The target was RNA 2',3'-cyclic phosphodiesterase from Gammaproteobacteria.

Target sequence: MSEERYFFALWPDETVRYRLSTLAHTSEPGEGRRHNAKDLHMTLVFLGQIAPSQKRCIEDVADGIRGAPIELSIDRTGYWSRPRIFWASPGETPPALSQLVVDLNNGLTGCGHEPEERSYKPHVTLYRKARRVVPQQLAEPIVWQVNEFVLASSANPGSSGTRYQVLRRWALG

Starting minibinder sequence: SDDEELLEFAAQIQAMIDNAGTTAEEAYQFIKDYADEIRGINQELYYDDKGLLKALEAGKSPKEVLEAYLELYIDYVL

Structure prediction before any mutation:
Amino acid sequence: MSEERYFFALWPDETVRYRLSTLAHTSEPGEGRRHNAKDLHMTLVFLGQIAPSQKRCIEDVADGIRGAPIELSIDRTGYWSRPRIFWASPGETPPALSQLVVDLNNGLTGCGHEPEERSYKPHVTLYRKARRVVPQQLAEPIVWQVNEFVLASSANPGSSGTRYQVLRRWALG
Amino acid sequence: SDDEELLEFAAQIQAMIDNAGTTAEEAYQFIKDYADEIRGINQELYYDDKGLLKALEAGKSPKEVLEAYLELYIDYVL
């Protein structure tokens, strides 16, 4: 049985990835572990370890999702001191994003996934174990046109190098 | 400083480990309070913390659970 952990996410294209990586680099907190650019993402629903019998159910839920494309405007950074995370986020959560998360959580209850409370906080983690960095409002927001969502897994949590792998993609719109 | 607060939190966990009188209910509430603060923020750590809460509900000793909890805190935060 794999120790892989699965999650649904939005995965940036090359242009968005470059802009987020540049933001991480120029915001360098002086300490911390910067995420590899290839690992940058925005989680929708974290599933954890999945039994093989549940994987088809989870993918069937995703097959049934009929969500609209999403335009994200990543316009700020922030820092959460308790987990030591430096992150980027939209100031407003687009309704289509909120609806996608709700639809996934509702469908996944049929697969044995226990839904979290509905306090969804969209963000892209830029650094772990970071020192406090002053939050910023970005002068030029990073626009992220979202036309798909993915199922991803953590291949080697906590190891060096890339941590995540995209397994499947589903179109929006 | 933020470093002092983080080390103080780790020291609190260690103190609970070292106290033979620490109950499952005390360990549970301590872990749950932190898990609630990081919910939606660090979902991998939250997932692990929930696993420890379930272990306490299943009767695993508070000491063993708190030792695992300290290890997670070090791995994810310190």
């Amino acid at each position: 049985m794999s120790e892989e952990r699965y999650f649904f996410a939005l995965w940036p294209d090359e242009t968005v990835r470059y802009r987020l990586s540049t933001l991480a680099h120029t915001s360098e907190p002086g300490e911390g572990r910067r995420h590899n650019a290839k690992d940058l993402h925005m989680t929708l629903v974290f599933l954890g370890q999945i039994a093989p019998s549940q994987k088809r159910c989870i993918e069937d839920v995703a097959d049934g999702i009929r969500g609209a494309p999403i335009e994200l405007s990543i316009d700020r950074t922030g820092y959460w001191s308790r987990p030591r995370i430096f992150w980027a986020s939209p100031g407003e959560t687009p309704p289509a994003l909120s609806q996608l998360v709700v639809d996934l959580n509702n469908g996944l209850t049929g697969c044995g996934h226990e839904p979290e409370e509905r306090s969804y906080k969209p963000h892209v983690t830029l650094y772990r174990k970071a020192r406090r960095v002053v939050p910023q409002q970005l002068a030029e927001p990073i626009v992220w046109q979202v036309n798909e969502f993915v199922l991803a897994s953590s291949a080697n949590p906590g190891s060096s190098g890339t941590r995540y792998q995209v397994l499947r993609r589903w179109a929006l719109g | 400083s933020d470093d002092e607060e983080l080390l103080e939190f780790a020291a609190q966990i260690q103190a609970m480990i070292d106290n033979a009188g620490t109950t499952a209910e005390e360990a549970y509430q301590f872990i749950k309070d932190y898990a609630d603060e990081i919910r939606g923020i660090n979902q991998e750590l939250y997932y692990d913390d929930k696993g420890l809460l379930k272990a306490l509900e299943a009767g695993k000793s508070p000491k063993e659970v708190l030792e695992a909890y300290l290890e997670l805190y070090i791995d994810y935060v310190l």

All structures and effects on binding described here were computed rather than measured.

## Step 1: Ile38Phe

Replacing Ile38 in the binder's second helix with phenylalanine was predicted to impair binding. The isoleucine had rested against target Pro83. The larger ring reached target Arg82 as well, but elsewhere binder Tyr76 lost its hydrogen bond to target Arg5. The added bulk may have shifted the fit, a reason to look beyond the replaced residue when judging a new contact. The starting design remained the current lead.

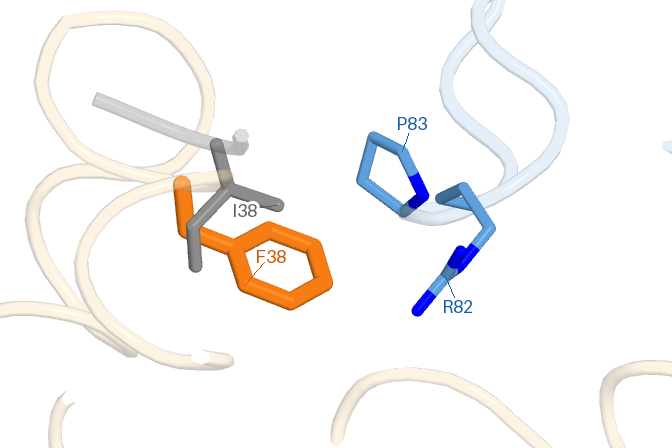
Ile38Phe, with the old side chain in gray, the new one in orange, and target Arg82 and Pro83 in blue. Each close-up shows one of several predicted models, with close polar atoms joined by dashes; the discussion ignores those that don't recur across predictions.

## Step 2: Glu44Asp

Glu44Asp, in the binder's third helix, was predicted to impair binding severely. Glu44 had lain against target Phe46 and formed salt bridges with target Arg128 and Arg163. With aspartate, the binder could not be placed reliably on the target. Aspartate keeps the charge but is one methylene shorter, which suggests that reach mattered here. The replacement was dropped.

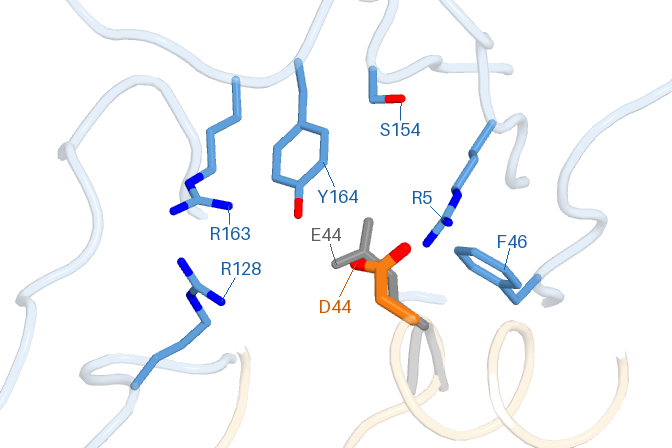
Glu44Asp among target residues including Arg5, Phe46, Arg128 and Arg163.

## Step 3: Asn42Trp and Tyr47Leu

This step combined Asn42Trp, in the loop before the binder's third helix, with Tyr47Leu, in that helix. Together they were predicted to impair binding greatly. Asn42 had touched target Ile85, while Tyr47 had fitted against target Arg5, Phe46 and Gly48 and hydrogen-bonded to the backbone of Gln49.

No dependable bound arrangement emerged for the variant. Tryptophan may have crowded the loop, and leucine lacks tyrosine's ring and hydroxyl, but the two effects could not be separated. Neither replacement was kept.

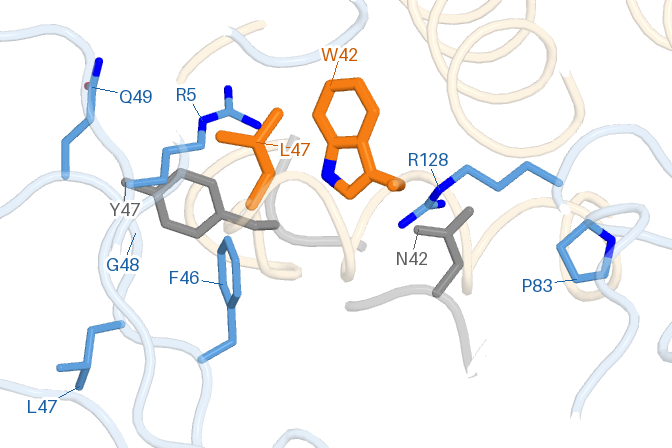
Asn42Trp and Tyr47Leu laid onto the earlier design's pose, with target residues including Arg5, Phe46, Gln49 and Pro83.

## Step 4: Glu37Lys and Tyr47His

Glu37Lys in the binder's second helix, paired with Tyr47His in the third, was predicted to impair binding sharply. Glu37 had formed a salt bridge with target Arg82, so lysine would bring like charges together. Histidine is aromatic, but may be too short to reproduce the tyrosine's contacts. Either change could have been responsible, and the modelled complex was too uncertain to show new contacts. The current lead stood.

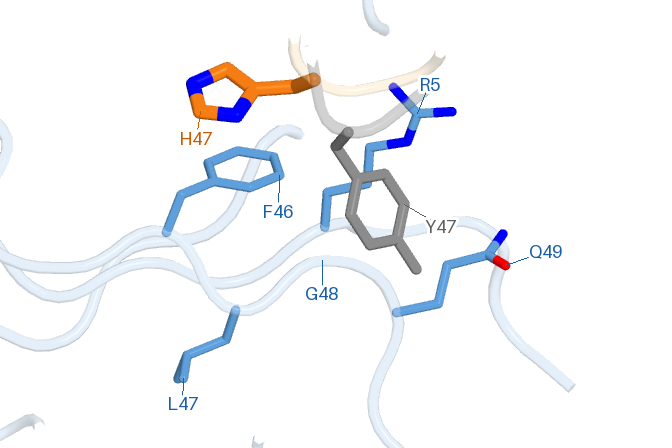
Tyr47His laid onto the earlier design's pose, beside target Arg5, Phe46, Leu47, Gly48 and Gln49.

## Step 5: Glu44Ile

Returning to binder position 44, Glu44Ile was predicted to impair binding heavily and was discarded. The variant had no trustworthy placement on the target. Isoleucine could in principle offer a nonpolar surface to target Phe46, but it cannot pair with the nearby arginines. Taken with the aspartate result, this suggested that the site needed both the charge and the length of glutamate.

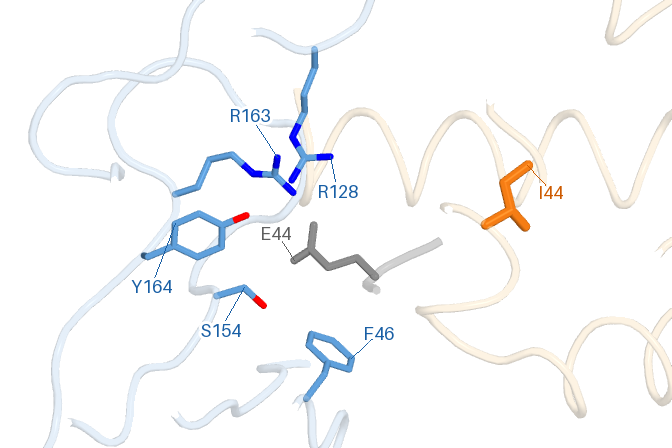
Glu44Ile laid onto the earlier design's pose, with target residues including Phe46, Arg128 and Arg163.

## Step 6: Asp3Glu and Asp49Leu

Asp3Glu in the binder's first helix and Asp49Leu in its third were together predicted to improve binding. Asp3 had formed a salt bridge with target Arg131, whereas Glu3 made no consistent contact in this variant. Position 49 had no stable contact before or after. The contacts therefore did not explain the gain. Both new residues favor helices more than aspartate does, which may have helped, but neither could be credited alone. The variant became the current lead.

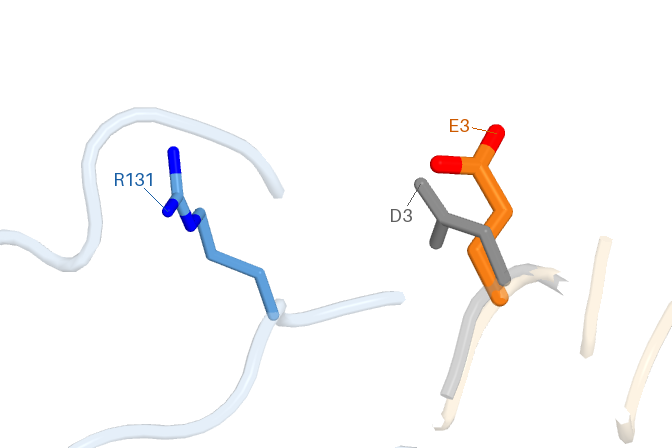
Asp3Glu shown with target Arg131.

## Step 7: Leu6Ile and Asp75Asn

With Leu6Ile in the binder's first helix and Asp75Asn in its fourth, predicted binding was essentially unchanged. Isoleucine leaned on target Arg84 as leucine had, and position 75 kept its hydrogen bond to target Lys129. That bond came from the binder's backbone, which probably made it insensitive to the loss of side-chain charge. Neither replacement was carried forward.

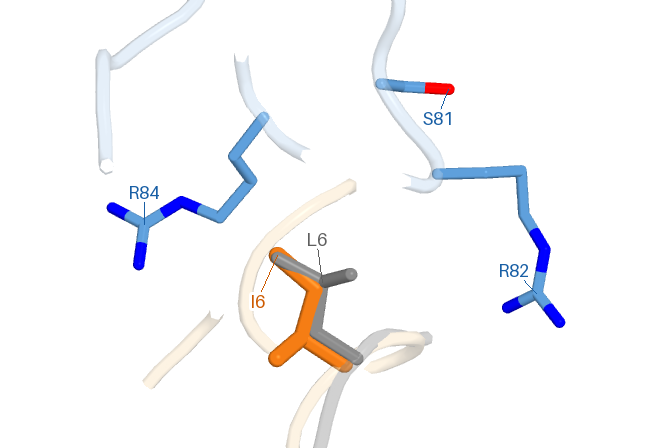
Leu6Ile beside target Ser81, Arg82 and Arg84.

## Step 8: Leu6Gln

At the same first-helix position, Leu6Gln was predicted to improve binding. Glutamine preserved the contact with target Arg84 and added a hydrogen bond to the backbone of target Ser81. Its amide can donate such a bond, which neither the leucine nor the isoleucine side chain can do, and this plausibly accounted for the difference.

Other contacts may have contributed: binder Asp2 now touched target Ser81, binder Ile38 met target Arg82, and binder Gln43 hydrogen-bonded to the backbone of target Phe46. Leu6Gln joined the current lead.

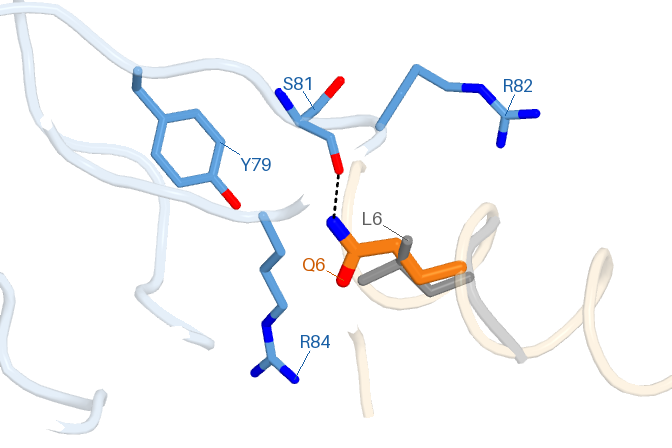
Leu6Gln with target Tyr79, Ser81, Arg82 and Arg84.

## Step 9: Leu78Glu

Leu78Glu, at the binder's C-terminus, was predicted to impair binding drastically. Leu78 had hydrogen-bonded through its backbone to target Arg84, and the variant's position on the target could not be established. A glutamate near an arginine might look attractive, and the old contact did not explain the loss. Perhaps the leucine helped hold the chain end in place. The current lead kept Leu78.

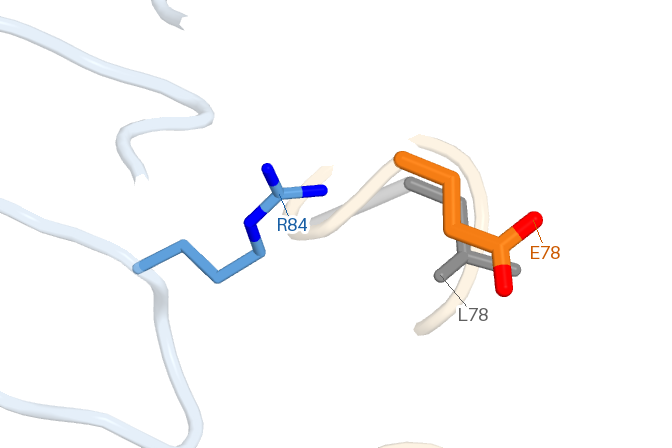
Leu78Glu shown with target Arg84.

## Step 10: Ile74Gln

In the binder's fourth helix, Ile74Gln was predicted to leave binding about the same. Isoleucine had only grazed target Lys129, while the glutamine residue formed a hydrogen bond to it through its own backbone. Binder Gln6 also gained a hydrogen bond to target Tyr79. Such bonds compete with water, which may be why they brought no clear benefit. The replacement was not adopted.

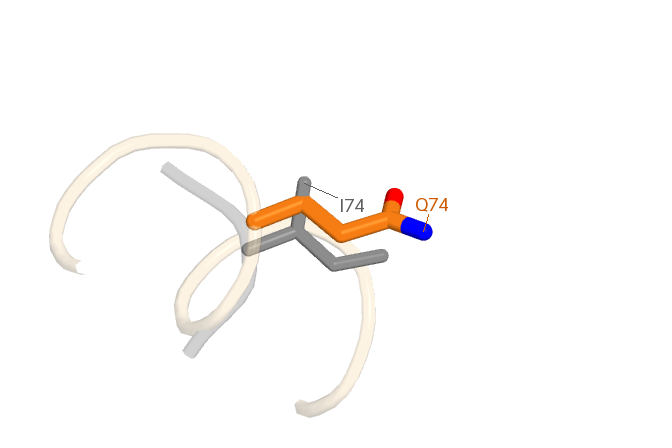
Ile74Gln, with no target residue close enough to be drawn.

## Step 11: Tyr46Phe

Tyr46Phe removed a hydroxyl from the binder's third helix and made little difference to predicted binding. The tyrosine had made only glancing contact with target Glu116, and the phenylalanine settled more fully against it. Apparently neither the hydroxyl nor the closer fit counted for much, and the current lead retained Tyr46.

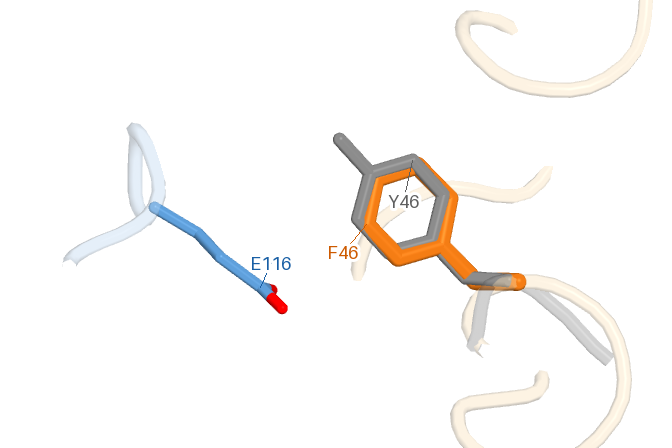
Binder Tyr46Phe beside target Glu116.

## Step 12: Ile41Gln

Ile41Gln, in the loop between the binder's second and third helices, was predicted to improve binding. Like isoleucine, glutamine nestled against target Trp80 and Pro83, and its backbone hydrogen-bonded to target His123. The visible difference lay nearby, where the backbone of binder Arg39 gained a hydrogen bond to target Lys121. A flexible side chain without branching next to the backbone may have let the loop sit more favorably. The replacement was added to the current lead.

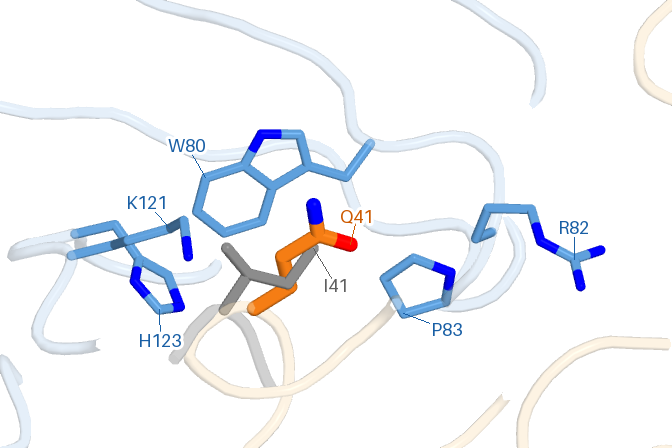
Ile41Gln among target Trp80, Arg82, Pro83, Lys121 and His123.

## Step 13: Tyr47Thr

Tyr47Thr, made alone in the binder's third helix, was predicted to impair binding substantially. Threonine still touched target Phe46 but lost the contacts with target Arg5 and Gly48 and the hydrogen bond to the Gln49 backbone. A new contact between binder Glu44 and target Arg5 did not compensate.

Unlike the earlier paired replacements, this step isolated position 47. It suggested that a hydroxyl on a short side chain could not stand in for tyrosine's broad ring and long reach. Tyr47 stayed.

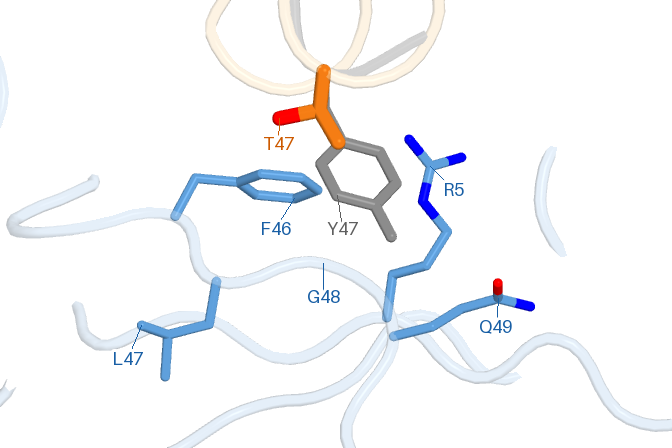
Tyr47Thr with target Arg5, Phe46, Leu47, Gly48 and Gln49.

## Step 14: Arg39Ile

For Arg39Ile, in the loop after the binder's second helix, the prediction was no appreciable change in binding. The hydrogen bond from the residue's backbone to target Lys121 survived, and isoleucine added a contact with target Ser119. Arg39 had paired with target Glu117 in the starting design, but that salt bridge was absent from the current lead, so removing the charge probably cost little. The replacement was set aside.

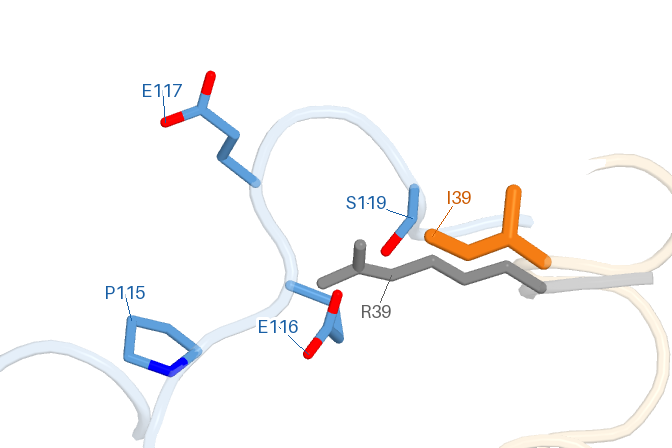
Arg39Ile near target Pro115, Glu116, Glu117 and Ser119.

## Step 15: Tyr34Ser and Asp48Glu

Tyr34Ser in the binder's second helix came with Asp48Glu in the third, and the pair was predicted to impair binding severely. Tyr34 had lain along target Arg82 and hydrogen-bonded to its backbone, whereas serine scarcely reached it. Glu48 maintained the salt bridge that Asp48 had made with target Arg5. Elsewhere, binder Tyr47 lost contact with target Arg5, and binder Asp2 with target Ser81.

Losing the ring at position 34 was a plausible cause, but the longer glutamate might also have disturbed its neighbor Tyr47. Both replacements were rejected.

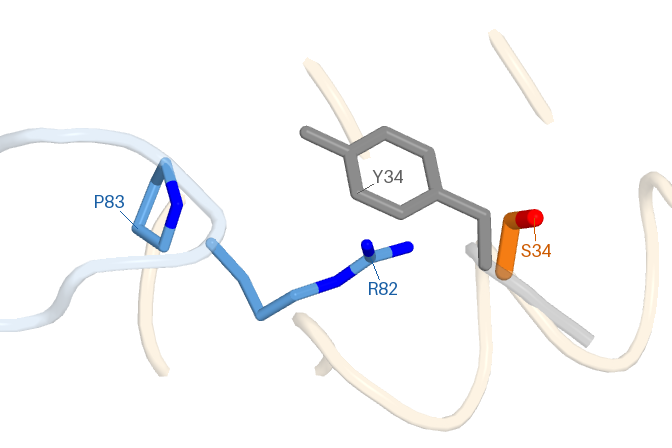
Tyr34Ser beside target Arg82 and Pro83.

## The resulting design

The best design was the lead from step 12, carrying Asp3Glu, Leu6Gln, Ile41Gln and Asp49Leu. It was predicted to bind far better than the starting design, and its interface was modelled with confidence. In this complex, binder Glu3 did form a salt bridge with target Arg131, and binder Glu44 paired with target Arg5 and Arg163.

Final minibinder sequence: SDEEEQLEFAAQIQAMIDNAGTTAEEAYQFIKDYADEIRGQNQELYYDLKGLLKALEAGKSPKEVLEAYLELYIDYVL

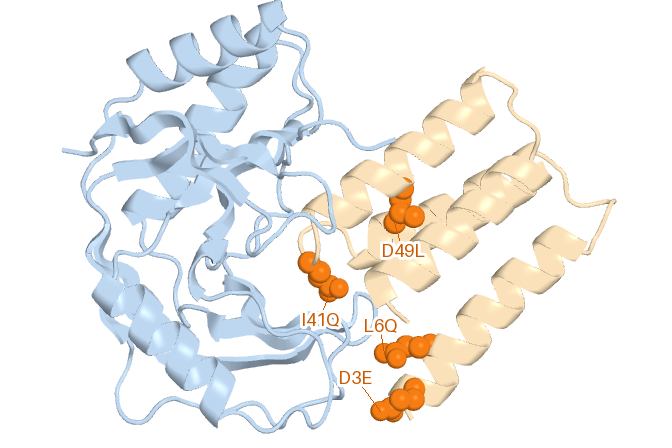
The whole final complex, with the target in pale blue, the binder in pale orange, and side chains that differ from the start as orange spheres.

## What the predictions favored

The predictions favored a binder that met this arginine-rich surface with well-placed acidic and aromatic side chains. The clearest preferences were glutamate at position 44, long enough to reach the arginines near target Phe46, and tyrosine at 47, spanning target Arg5, Phe46, Gly48 and Gln49. Binder Tyr34 and Glu37 held target Arg82, and binder Asp48 paired with target Arg5, though their individual importance was never isolated.

Glutamine was favored at binder positions 6 and 41, where it preserved the existing packing while hydrogen bonds formed directly or nearby. Glu3 and Leu49 were favored as a pair, for reasons the contacts left open. Binder positions 39, 46, 74 and 75 tolerated the replacements tried without clear gain.

The predictions argued against shortening Glu44 or making it nonpolar, shrinking Tyr47, enlarging Ile38 to phenylalanine, and replacing the terminal Leu78 with glutamate. On the less direct evidence of paired replacements, they also discouraged a small residue at binder position 34, a positive charge at 37 and a bulky ring at 42.